The binder covers a patch of mixed character on its target: a greasy strip lies beside a cluster of acidic residues, and a loop carrying a lysine sits at the edge. The target is 8-oxo-dGTP diphosphatase from Bacteroidota (the sequence may be one domain of it), an enzyme family known for clearing oxidised nucleotides. Everything said here about structure or binding comes from computer prediction; nothing has been measured.

Target sequence: MIKVTCAVIIKNGLILAVQRNATQSNPLKWEFPGGKIENGESETDCLLREIQEELEIKVKLDQRLTPVQCNYERNPIELIPYLVTHLSGAIQLQEHIDFKWLLPEELESMDWADADLPVVQEVLNLTSENLIERRV

The binder is an antibody Fv. H: marks its heavy chain and L: its light chain; residues without a prefix belong to the target. Numbering runs sequentially along each chain.

Starting binder, VH then VL: VH: EVQLQQSGPELVKPGASVKMSCKASGYTFTDHKMNWVKQSHGKSLEWIGRIFPMFNIAFYNQKFKGKATLTVDKSSRTAHMELRSLTSADSALYFCVRPDEEDSNILGYWGQGTTVTVSS VL: DILLTQSPAILSVSPGERVSFSCRASQSLGNGLHWYQQRTNGSPRLVIKYASQLESGIPSRFSGSGSGTDFTLSINSVESEDIADYYCQQFKQLPWTFGGGTKLEIK

The predicted pose of the binder on its target:
Amino acid sequence: MIKVTCAVIIKNGLILAVQRNATQSNPLKWEFPGGKIENGESETDCLLREIQEELEIKVKLDQRLTPVQCNYERNPIELIPYLVTHLSGAIQLQEHIDFKWLLPEELESMDWADADLPVVQEVLNLTSENLIERRV
Amino acid sequence: EVQLQQSGPELVKPGASVKMSCKASGYTFTDHKMNWVKQSHGKSLEWIGRIFPMFNIAFYNQKFKGKATLTVDKSSRTAHMELRSLTSADSALYFCVRPDEEDSNILGYWGQGTTVTVSS
Amino acid sequence: DILLTQSPAILSVSPGERVSFSCRASQSLGNGLHWYQQRTNGSPRLVIKYASQLESGIPSRFSGSGSGTDFTLSINSVESEDIADYYCQQFKQLPWTFGGGTKLEIK
């Protein structure tokens, strides 16, 4: 089973989504940025490395979210998401063709890659619970 | 061989609801999303939304939120769409559509369609 | 929503003629457009994917071109089996949208 990390990057209440390019597998789908864990690499080292390589920004790790097991082109993967906070840097795309900073209510309008769907639902639940608690 | 068998035609009154089915065979049902497409009399095609059976998660075209509800029954390998509060504008041909094997951007496998006729 | 405008509404040609179908998008799609054929009483069938890639099993007389906002489906030498409605569809963003279609008739 291939292990992949991804980052739910938060900046000022907005959530970053990136779009896969047309020549990649799962072309033009939206995803949370990340990549495969390399031999001897921890989840968190992988996450930080991939964010720097793909986006050229600095982030702070906040929380590990629920891993998702999914088939990708008939190969099993485990997607390991982390909630992270943007610290500095402007997005500089290295492989993705577009990015968007989304309000939580905009998440469901994006054409997400299959494995990212449960992560989107978990993020929506977290934002809803926070809003409910603040209103009490 | 991938096959999508849709339920038969429906003649219904305004204000009622209808639930149609799309039975899938020839592949692992949970591996692929199921899309739904409306074809209005005369030509118009509209994407209604899709459901991913693996996670039981549906995404809708905003135009159809509140009108359509997408569900799946994994045990019978059947996708369902319910349309509520029917009007004459809902009279149409409705397709279930599975994506191509390796690319979910491609609407590769279409059911035969279910005709809904809303009449007084 | 991304609006797709197909023109003309009807193409009427003689067998063996070249025909072209136009699809114009309200914003850039890159190559994020498919073409479908729908025969009378049939379900839509994919013909061209990603603007220009011929789908397996489709005759080589079909081709697609264009990118951005202007796209063309062409049939080099029209045959009677090509009588159908043709639709473009964008998949660059949700909701996925279709053009209004172009009907191909043979004189």
């Amino acid at each position: 089973m291939i292990k992949v990390t991804c980052a739910v990057i938060i900046k000022n209440g907005l959530i970053l989504a990136v779009q896969r390019n047309a020549t990649q597998s799962n072309p033009l789908k939206w995803e949370f940025p990340g990549g495969k864990i390399e031999n001897g690499e921890s989840e968190t080292d992988c996450l930080l490395r991939e964010i720097q390589e793909e986006l050229e920004i600095k982030v702070k790790l906040d929380q590990r979210l629920t891993p998702v097991q999914c088939n990708y082109e008939r190969n099993p993967i485990e997607l390991i998401p982390y909630l992270v906070t943007h610290l500095s840097g402007a997005i500089q795309l290295q492989e993705h063709i577009d990015f968007k900073w989304l309000l939580p209510e905009e998440l469901e309008s994006m054409d997400w890659a299959d494995a990212d769907l449960p992560v989107v639902q978990e993020v929506l639940n977290l934002t809803s619970e926070n809003l409910i608690e603040r209103r009490v | 061989e991938v096959q999508l068998q849709q339920s038969g035609p429906e003649l219904v009154k305004p204000g009622a609801s209808v639930k149609m089915s799309c039975k899938a065979s020839g592949y692992t049902f949970t591996d692929h999303k199921m899309n739904w497409v409306k074809q209005s009399h005369g030509k118009s095609l509209e994407w209604i939304g899709r459901i991913f059976p693996m996670f039981n998660i549906a995404f809708y075209n905003q135009k159809f939120k509140g009108k359509a509800t997408l569900t799946v029954d994994k045990s019978s390998r059947t996708a369902h769409m319910e349309l509520r509060s029917l009007t004459s504008a809902d009279s149409a041909l409705y397709f279930c559509v599975r994506p191509d094997e390796e690319d979910s951007n491609i609407l590769g496998y279409w059911g035969q369609g279910t005709t809904v006729t809303v009449s007084s | 929503d991304i609006l797709l405008t197909q023109s003309p509404a009807i193409l009427s040609v003689s067998p063996g003629e070249r025909v072209s179908f136009s699809c114009r998008a309200s914003q850039s799609l890159g190559n994020g457009l498919h073409w479908y054929q729908q025969r009378t009483n049939g379900s839509p069938r994919l013909v061209i994917k990603y603007a220009s890639q011929l789908e397996s099993g489709i005759p080589s007389r079909f081709s697609g071109s264009g990118s951005g906002t202007d796209f063309t489906l062409s049939i080099n030498s029209v045959e009677s089996e090509d009588i159908a409605d043709y639709y473009c569809q964008q998949f660059k963003q949700l909701p996925w949208t279709f053009g209004g279609g172009t009907k191909l008739e043979i004189k």

In the starting model, H:F55 and H:I57 in CDR-H2 cover the greasy strip (V68, C70, L117, P118), with H:F52 beside them on D114 and L117. H:K33 in CDR-H1 and H:R50 in CDR-H2 pair with the acids D114 and D111. CDR-H3 reaches P27 and K29, and L:L94 in CDR-L3 rests on S109, M110 and D111. This is the first template; each variant below is compared with the template of its moment.

Problem: In a hypothetical where the template acquires H:F52L, which direction would binding move?

Solution: Downward, most likely; the variant is predicted to bind worse, so the template stays. H:F52 lies against D114 and L117. Leucine is also greasy, but smaller and without a ring. The model finds no reliable placement for it, so the contacts cannot say why it loses.

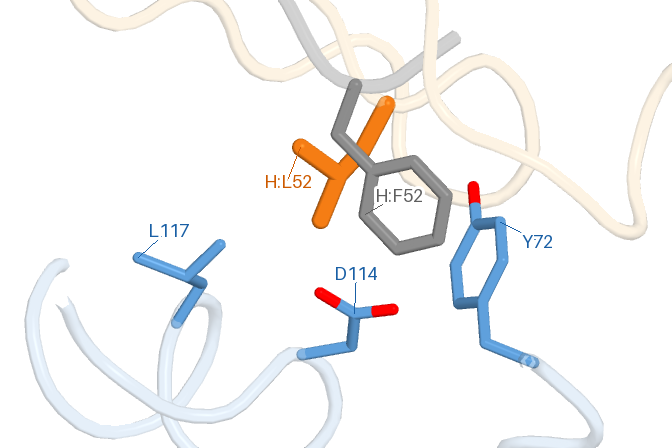
H:F52L in close-up, with the old side chain gray, the new one orange, and target residues Y72, D114 and L117 blue. Each close-up shows one of several predicted models, with close polar atoms joined by dashes; a bond that most other predictions lack is treated as absent in the text.

Problem: My supervisor asked me to check this, so I would be grateful for your help: is the version with L:F91L and L:L94M a better binder than the template?

Solution: No, it's predicted to be a poorer binder, and neither mutation is kept. Both sit in CDR-L3. L:F91 only grazes L28, while L:L94 rests on S109, M110 and D111. The new side chains have no dependable modelled position, and the pair cannot be split into separate effects.

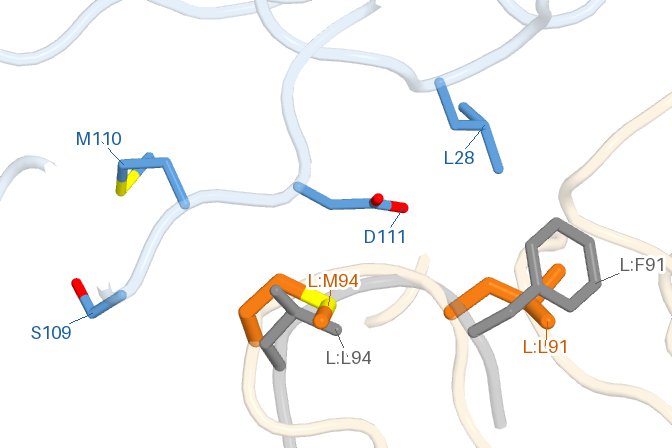
L:F91L and L:L94M, shown with target residues L28, S109, M110 and D111.

Problem: State whether the double mutation H:F52N plus H:E102R is favourable or unfavourable for binding.

Solution: Unfavourable, by prediction; the template is unchanged. H:F52 has its greasy contact with L117, and H:E102, in CDR-H3, has no lasting contact with the target. A likely factor is that polar asparagine suits L117 poorly. The charge reversal at 102 could matter too, and nothing here separates the two.

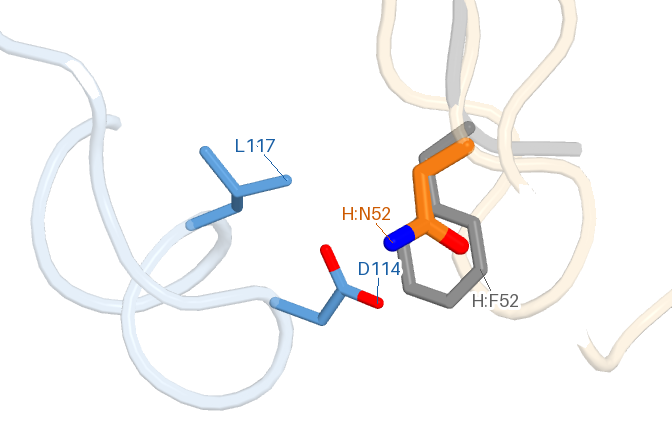
H:F52N beside target residues D114 and L117.

Problem: Does combining H:D31S with H:F52Y compromise binding relative to the template?

Solution: Yes, the prediction is that it compromises it, and the template carries on as before. Tyrosine keeps the ring of H:F52 but adds a polar hydroxyl near D114 and L117. In CDR-H1, serine removes the negative charge of H:D31, which lies near N71 with only slight contact. Neither new side chain is placed with confidence, so the cause stays open.

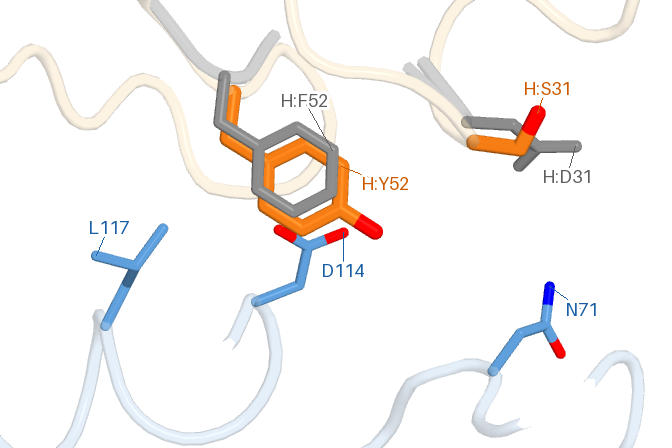
H:D31S and H:F52Y, with target residues N71, D114 and L117.

Problem: Would the H:F52I variant outcompete the template for the target?

Solution: Plausibly not; it is predicted to lose, and phenylalanine stays at 52. Isoleucine is greasy, as L117 should like, but it is branched and has no ring. Greasiness alone therefore seems not to be enough on this template. With no trustworthy pose for the new side chain, the contacts take us no further.

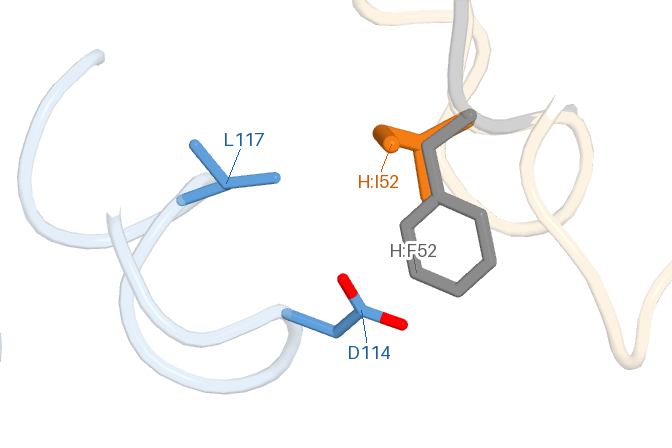
H:F52I beside target residues D114 and L117.

Problem: Suppose the template acquires H:F52L and L:F91L together. Which way would binding move?

Solution: Downward, most likely, according to the prediction; both mutations are dropped. H:F52 gives up its ring beside D114 and L117, and L:F91 gives up one that only grazes L28. H:F52L has already fallen short alone on this same template, so it may account for the loss here, though the share due to L:F91L is unknown.

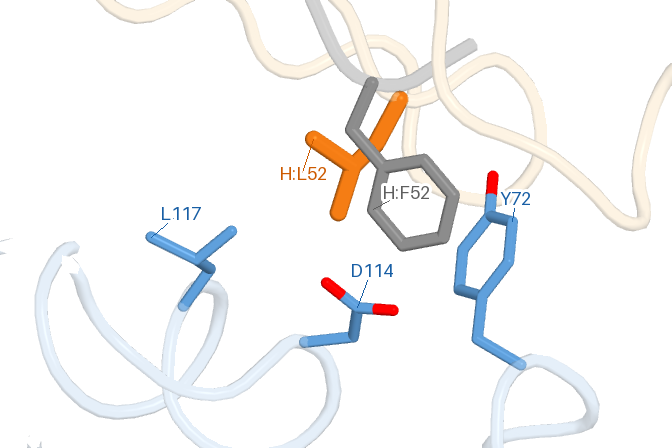
H:F52L, from the variant that also carries L:F91L, with target residues Y72, D114 and L117.

Problem: I have been asked to check another pair, and would welcome your view: is the version with H:K33R and L:N31F a better binder than the template?

Solution: Yes, it's predicted to be the better binder, by a large margin, and it becomes the new template. H:K33 pairs with D114 and hydrogen-bonds to the backbone of W112. H:R33 keeps both and adds a salt bridge to D111, despite sitting close to the like-charged K29. L:31, in CDR-L1, has no steady target contact before or after. The contacts therefore point towards arginine, whose broader charged group can plausibly serve two acids, but the pair was not tested apart. Nearby, H:D31 gains a hydrogen bond to N71, and H:F59 moves off W112 and L117 onto S109, still touching E108.

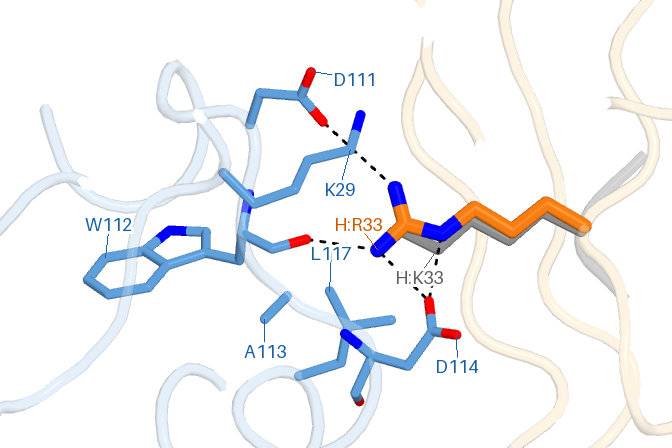
H:K33R with target residues K29, D111, W112, A113, D114 and L117.

Problem: State whether H:F59Y together with L:L94M is favourable or unfavourable for binding.

Solution: Neither; it looks neutral in the prediction, and the template is kept. H:Y59, in CDR-H2, still packs against E108 but leaves S109. L:M94 stays on D111, just as leucine does, and H:E101 gains contact with R74. These are modest changes between fairly similar side chains, which fits a flat result.

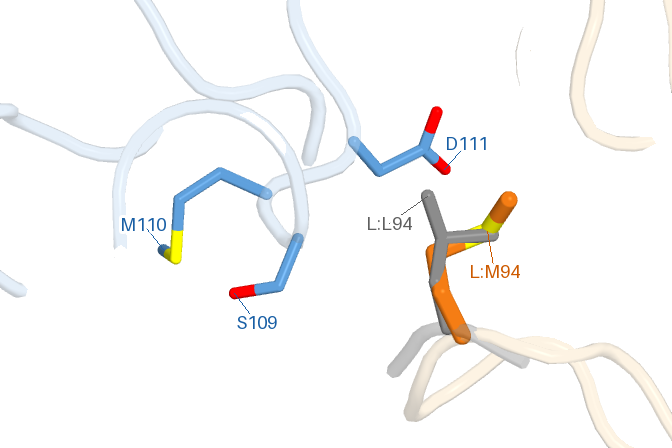
L:L94M beside target residues S109, M110 and D111.

Problem: Does H:F55V compromise binding relative to the template?

Solution: Yes, it is predicted to compromise it badly, so phenylalanine remains. H:F55 lies across V68, C70 and P118, in the middle of the greasy strip. Valine is greasy too but much smaller, and probably leaves part of that surface uncovered. The model has no settled position for it.

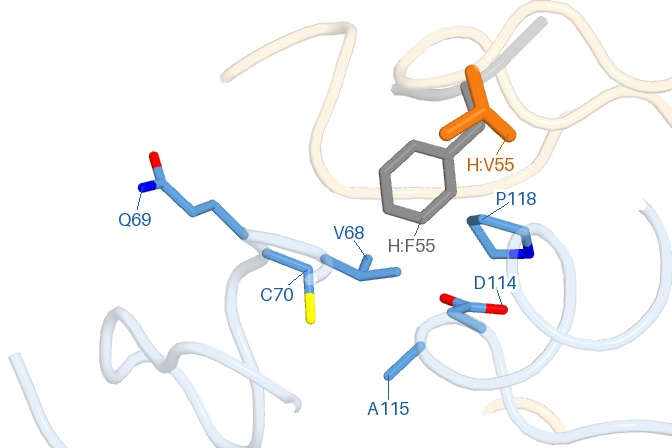
H:F55V with target residues V68, Q69, C70, D114, A115 and P118.

Problem: Would a variant carrying H:E101R and L:L94A outcompete the template for the target?

Solution: No, plausibly it would lose, and the predicted drop is large; the template stands. H:E101, in CDR-H3, lies near R74, and arginine there would set positive against positive. L:A94, shorter than leucine, only brushes S109 and D111. The hydrogen bond from H:D31 to N71 also goes, while H:K65 gains a salt bridge to E108. The two mutations cannot be weighed separately.

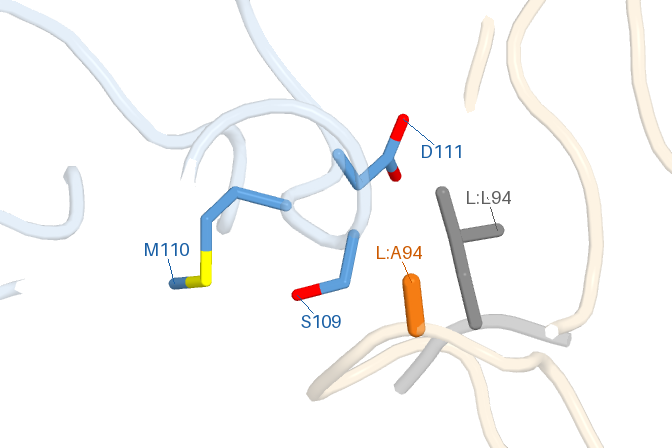
L:L94A beside target residues S109, M110 and D111.

Problem: If the template takes on H:E102Q and H:N105D, which direction would binding move?

Solution: Downward, most likely, and far down in the prediction; neither mutation is adopted. On this template H:E102 forms a salt bridge with R74, which uncharged glutamine cannot make. H:N105 hydrogen-bonds to K29 and to the backbone of P27. Aspartate's charge might be expected to suit K29, so its part in the loss is unclear.

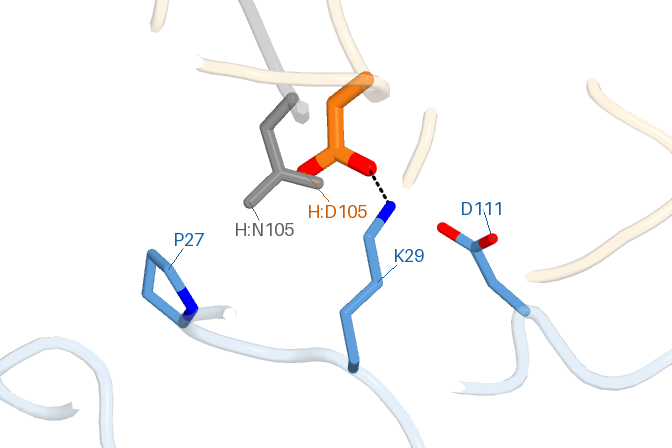
H:N105D with target residues P27, K29 and D111.

Problem: Another one to check for my supervisor: is the H:I57W version a better binder than the template?

Solution: No, it's predicted to be a much poorer binder, and isoleucine keeps its place. H:I57 packs against L117, P118 and Q121. Tryptophan is greasy but far bulkier, and the space beside these residues may not admit it. The variant's own pose is too uncertain to test that idea.

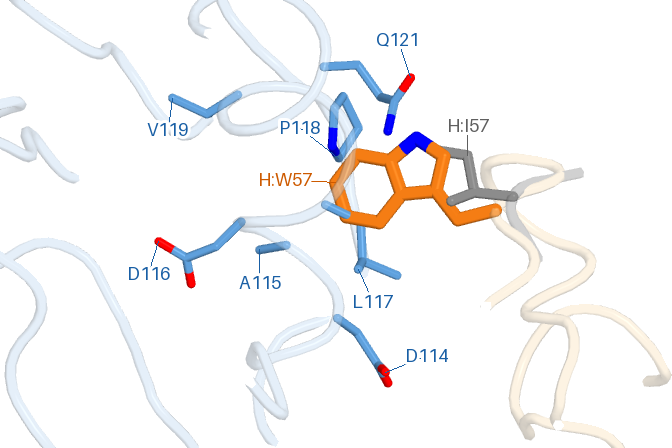
H:I57W laid onto the pose of the earlier design, with target residues D114, A115, D116, L117, P118, V119 and Q121.

Problem: H:F52L returns, now on the template with H:R33 and L:F31. State whether it is favourable or unfavourable for binding.

Solution: Favourable, by prediction; the gain is clear and leucine enters the template. H:L52 packs against D114 and L117, as phenylalanine did, while H:R50 loses its salt bridge to D111. The contacts do not explain the gain. The same mutation fell short on the starting template, so its value appears to depend on the residues around it.

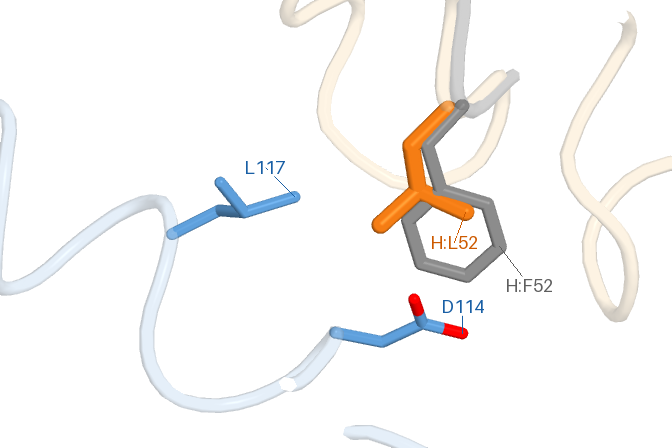
H:F52L beside target residues D114 and L117.

Problem: Does the pair H:R33I and H:I57R compromise binding relative to the template?

Solution: Yes, severely, in the prediction, and the template is retained. H:R33 bridges D111 and D114 and bonds to the backbone of W112; isoleucine has no charge to offer those acids. H:R57 brings a charge to the greasy surface of L117 and P118. Either could hurt, and the pair does not show which matters more.

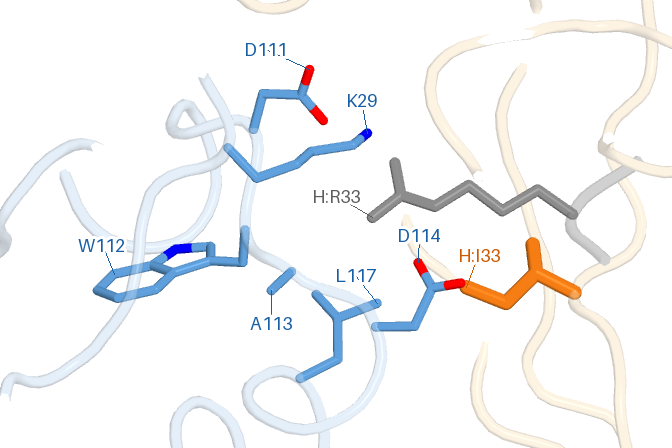
H:R33I with target residues K29, D111, W112, A113, D114 and L117.

Problem: Would the variant with H:R50L and H:F59T outcompete the template for the target?

Solution: Yes, plausibly it would; it is predicted to bind better, and both mutations are carried forward. H:R50, its salt bridge already gone, merely packs on L117, and H:L50 makes no steady contact. H:T59 only skims E108 and L117, where phenylalanine packed on E108 and S109. Fewer contacts with a better prediction is a puzzle that the contacts leave unsolved.

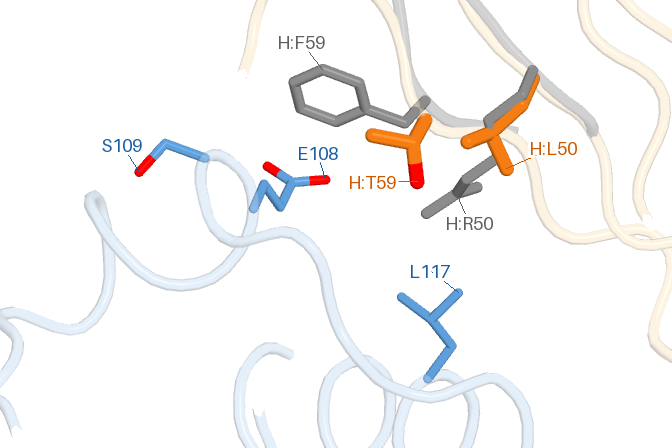
H:R50L and H:F59T with target residues E108, S109 and L117.

That last variant is the overall best, predicted to bind far better than the starting design. It carries H:K33R, H:R50L, H:F52L, H:F59T and L:N31F.

Final binder, VH then VL: VH: EVQLQQSGPELVKPGASVKMSCKASGYTFTDHRMNWVKQSHGKSLEWIGLILPMFNIATYNQKFKGKATLTVDKSSRTAHMELRSLTSADSALYFCVRPDEEDSNILGYWGQGTTVTVSS VL: DILLTQSPAILSVSPGERVSFSCRASQSLGFGLHWYQQRTNGSPRLVIKYASQLESGIPSRFSGSGSGTDFTLSINSVESEDIADYYCQQFKQLPWTFGGGTKLEIK

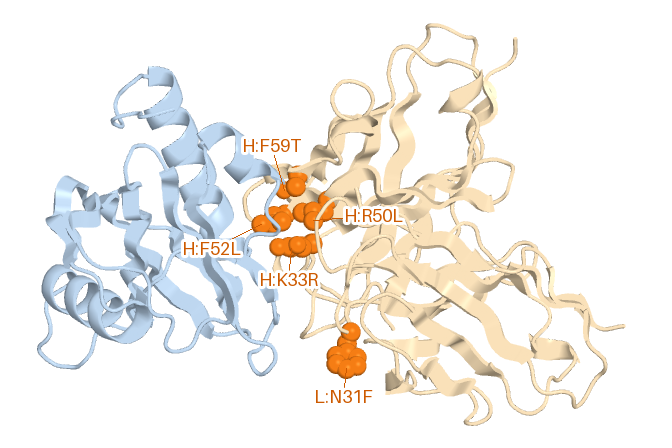
The whole final complex, target pale blue and binder pale orange, with the side chains that differ from the start as orange spheres.

What does this target want from a binder? The predictions favor a large aromatic at H:55 over V68, C70 and P118, and a mid-sized greasy residue at H:57 against L117, P118 and Q121; tryptophan there looks too big, and arginine fails as part of a pair. At H:33 they favor arginine facing D111 and D114, though both tests of that position involved a second mutation.

H:52 wants a greasy side chain on L117, but which one depends on context: phenylalanine on the starting template, leucine once H:R33 and L:F31 are present. In CDR-H3, keeping H:E101, H:E102 and H:N105 looks prudent. In the final model they meet R74, N26, and P27 with K29, while H:S104 bonds to N26 and K29. Changes at those three were tried only in pairs, so the evidence is softer.

H:50 and H:59 appear more forgiving, and L:94 accepts methionine in one neutral pair. What the predictions advise against is shrinking H:55, overfilling H:57, taking the positive charge from H:33, and, more tentatively, placing positive charge near R74.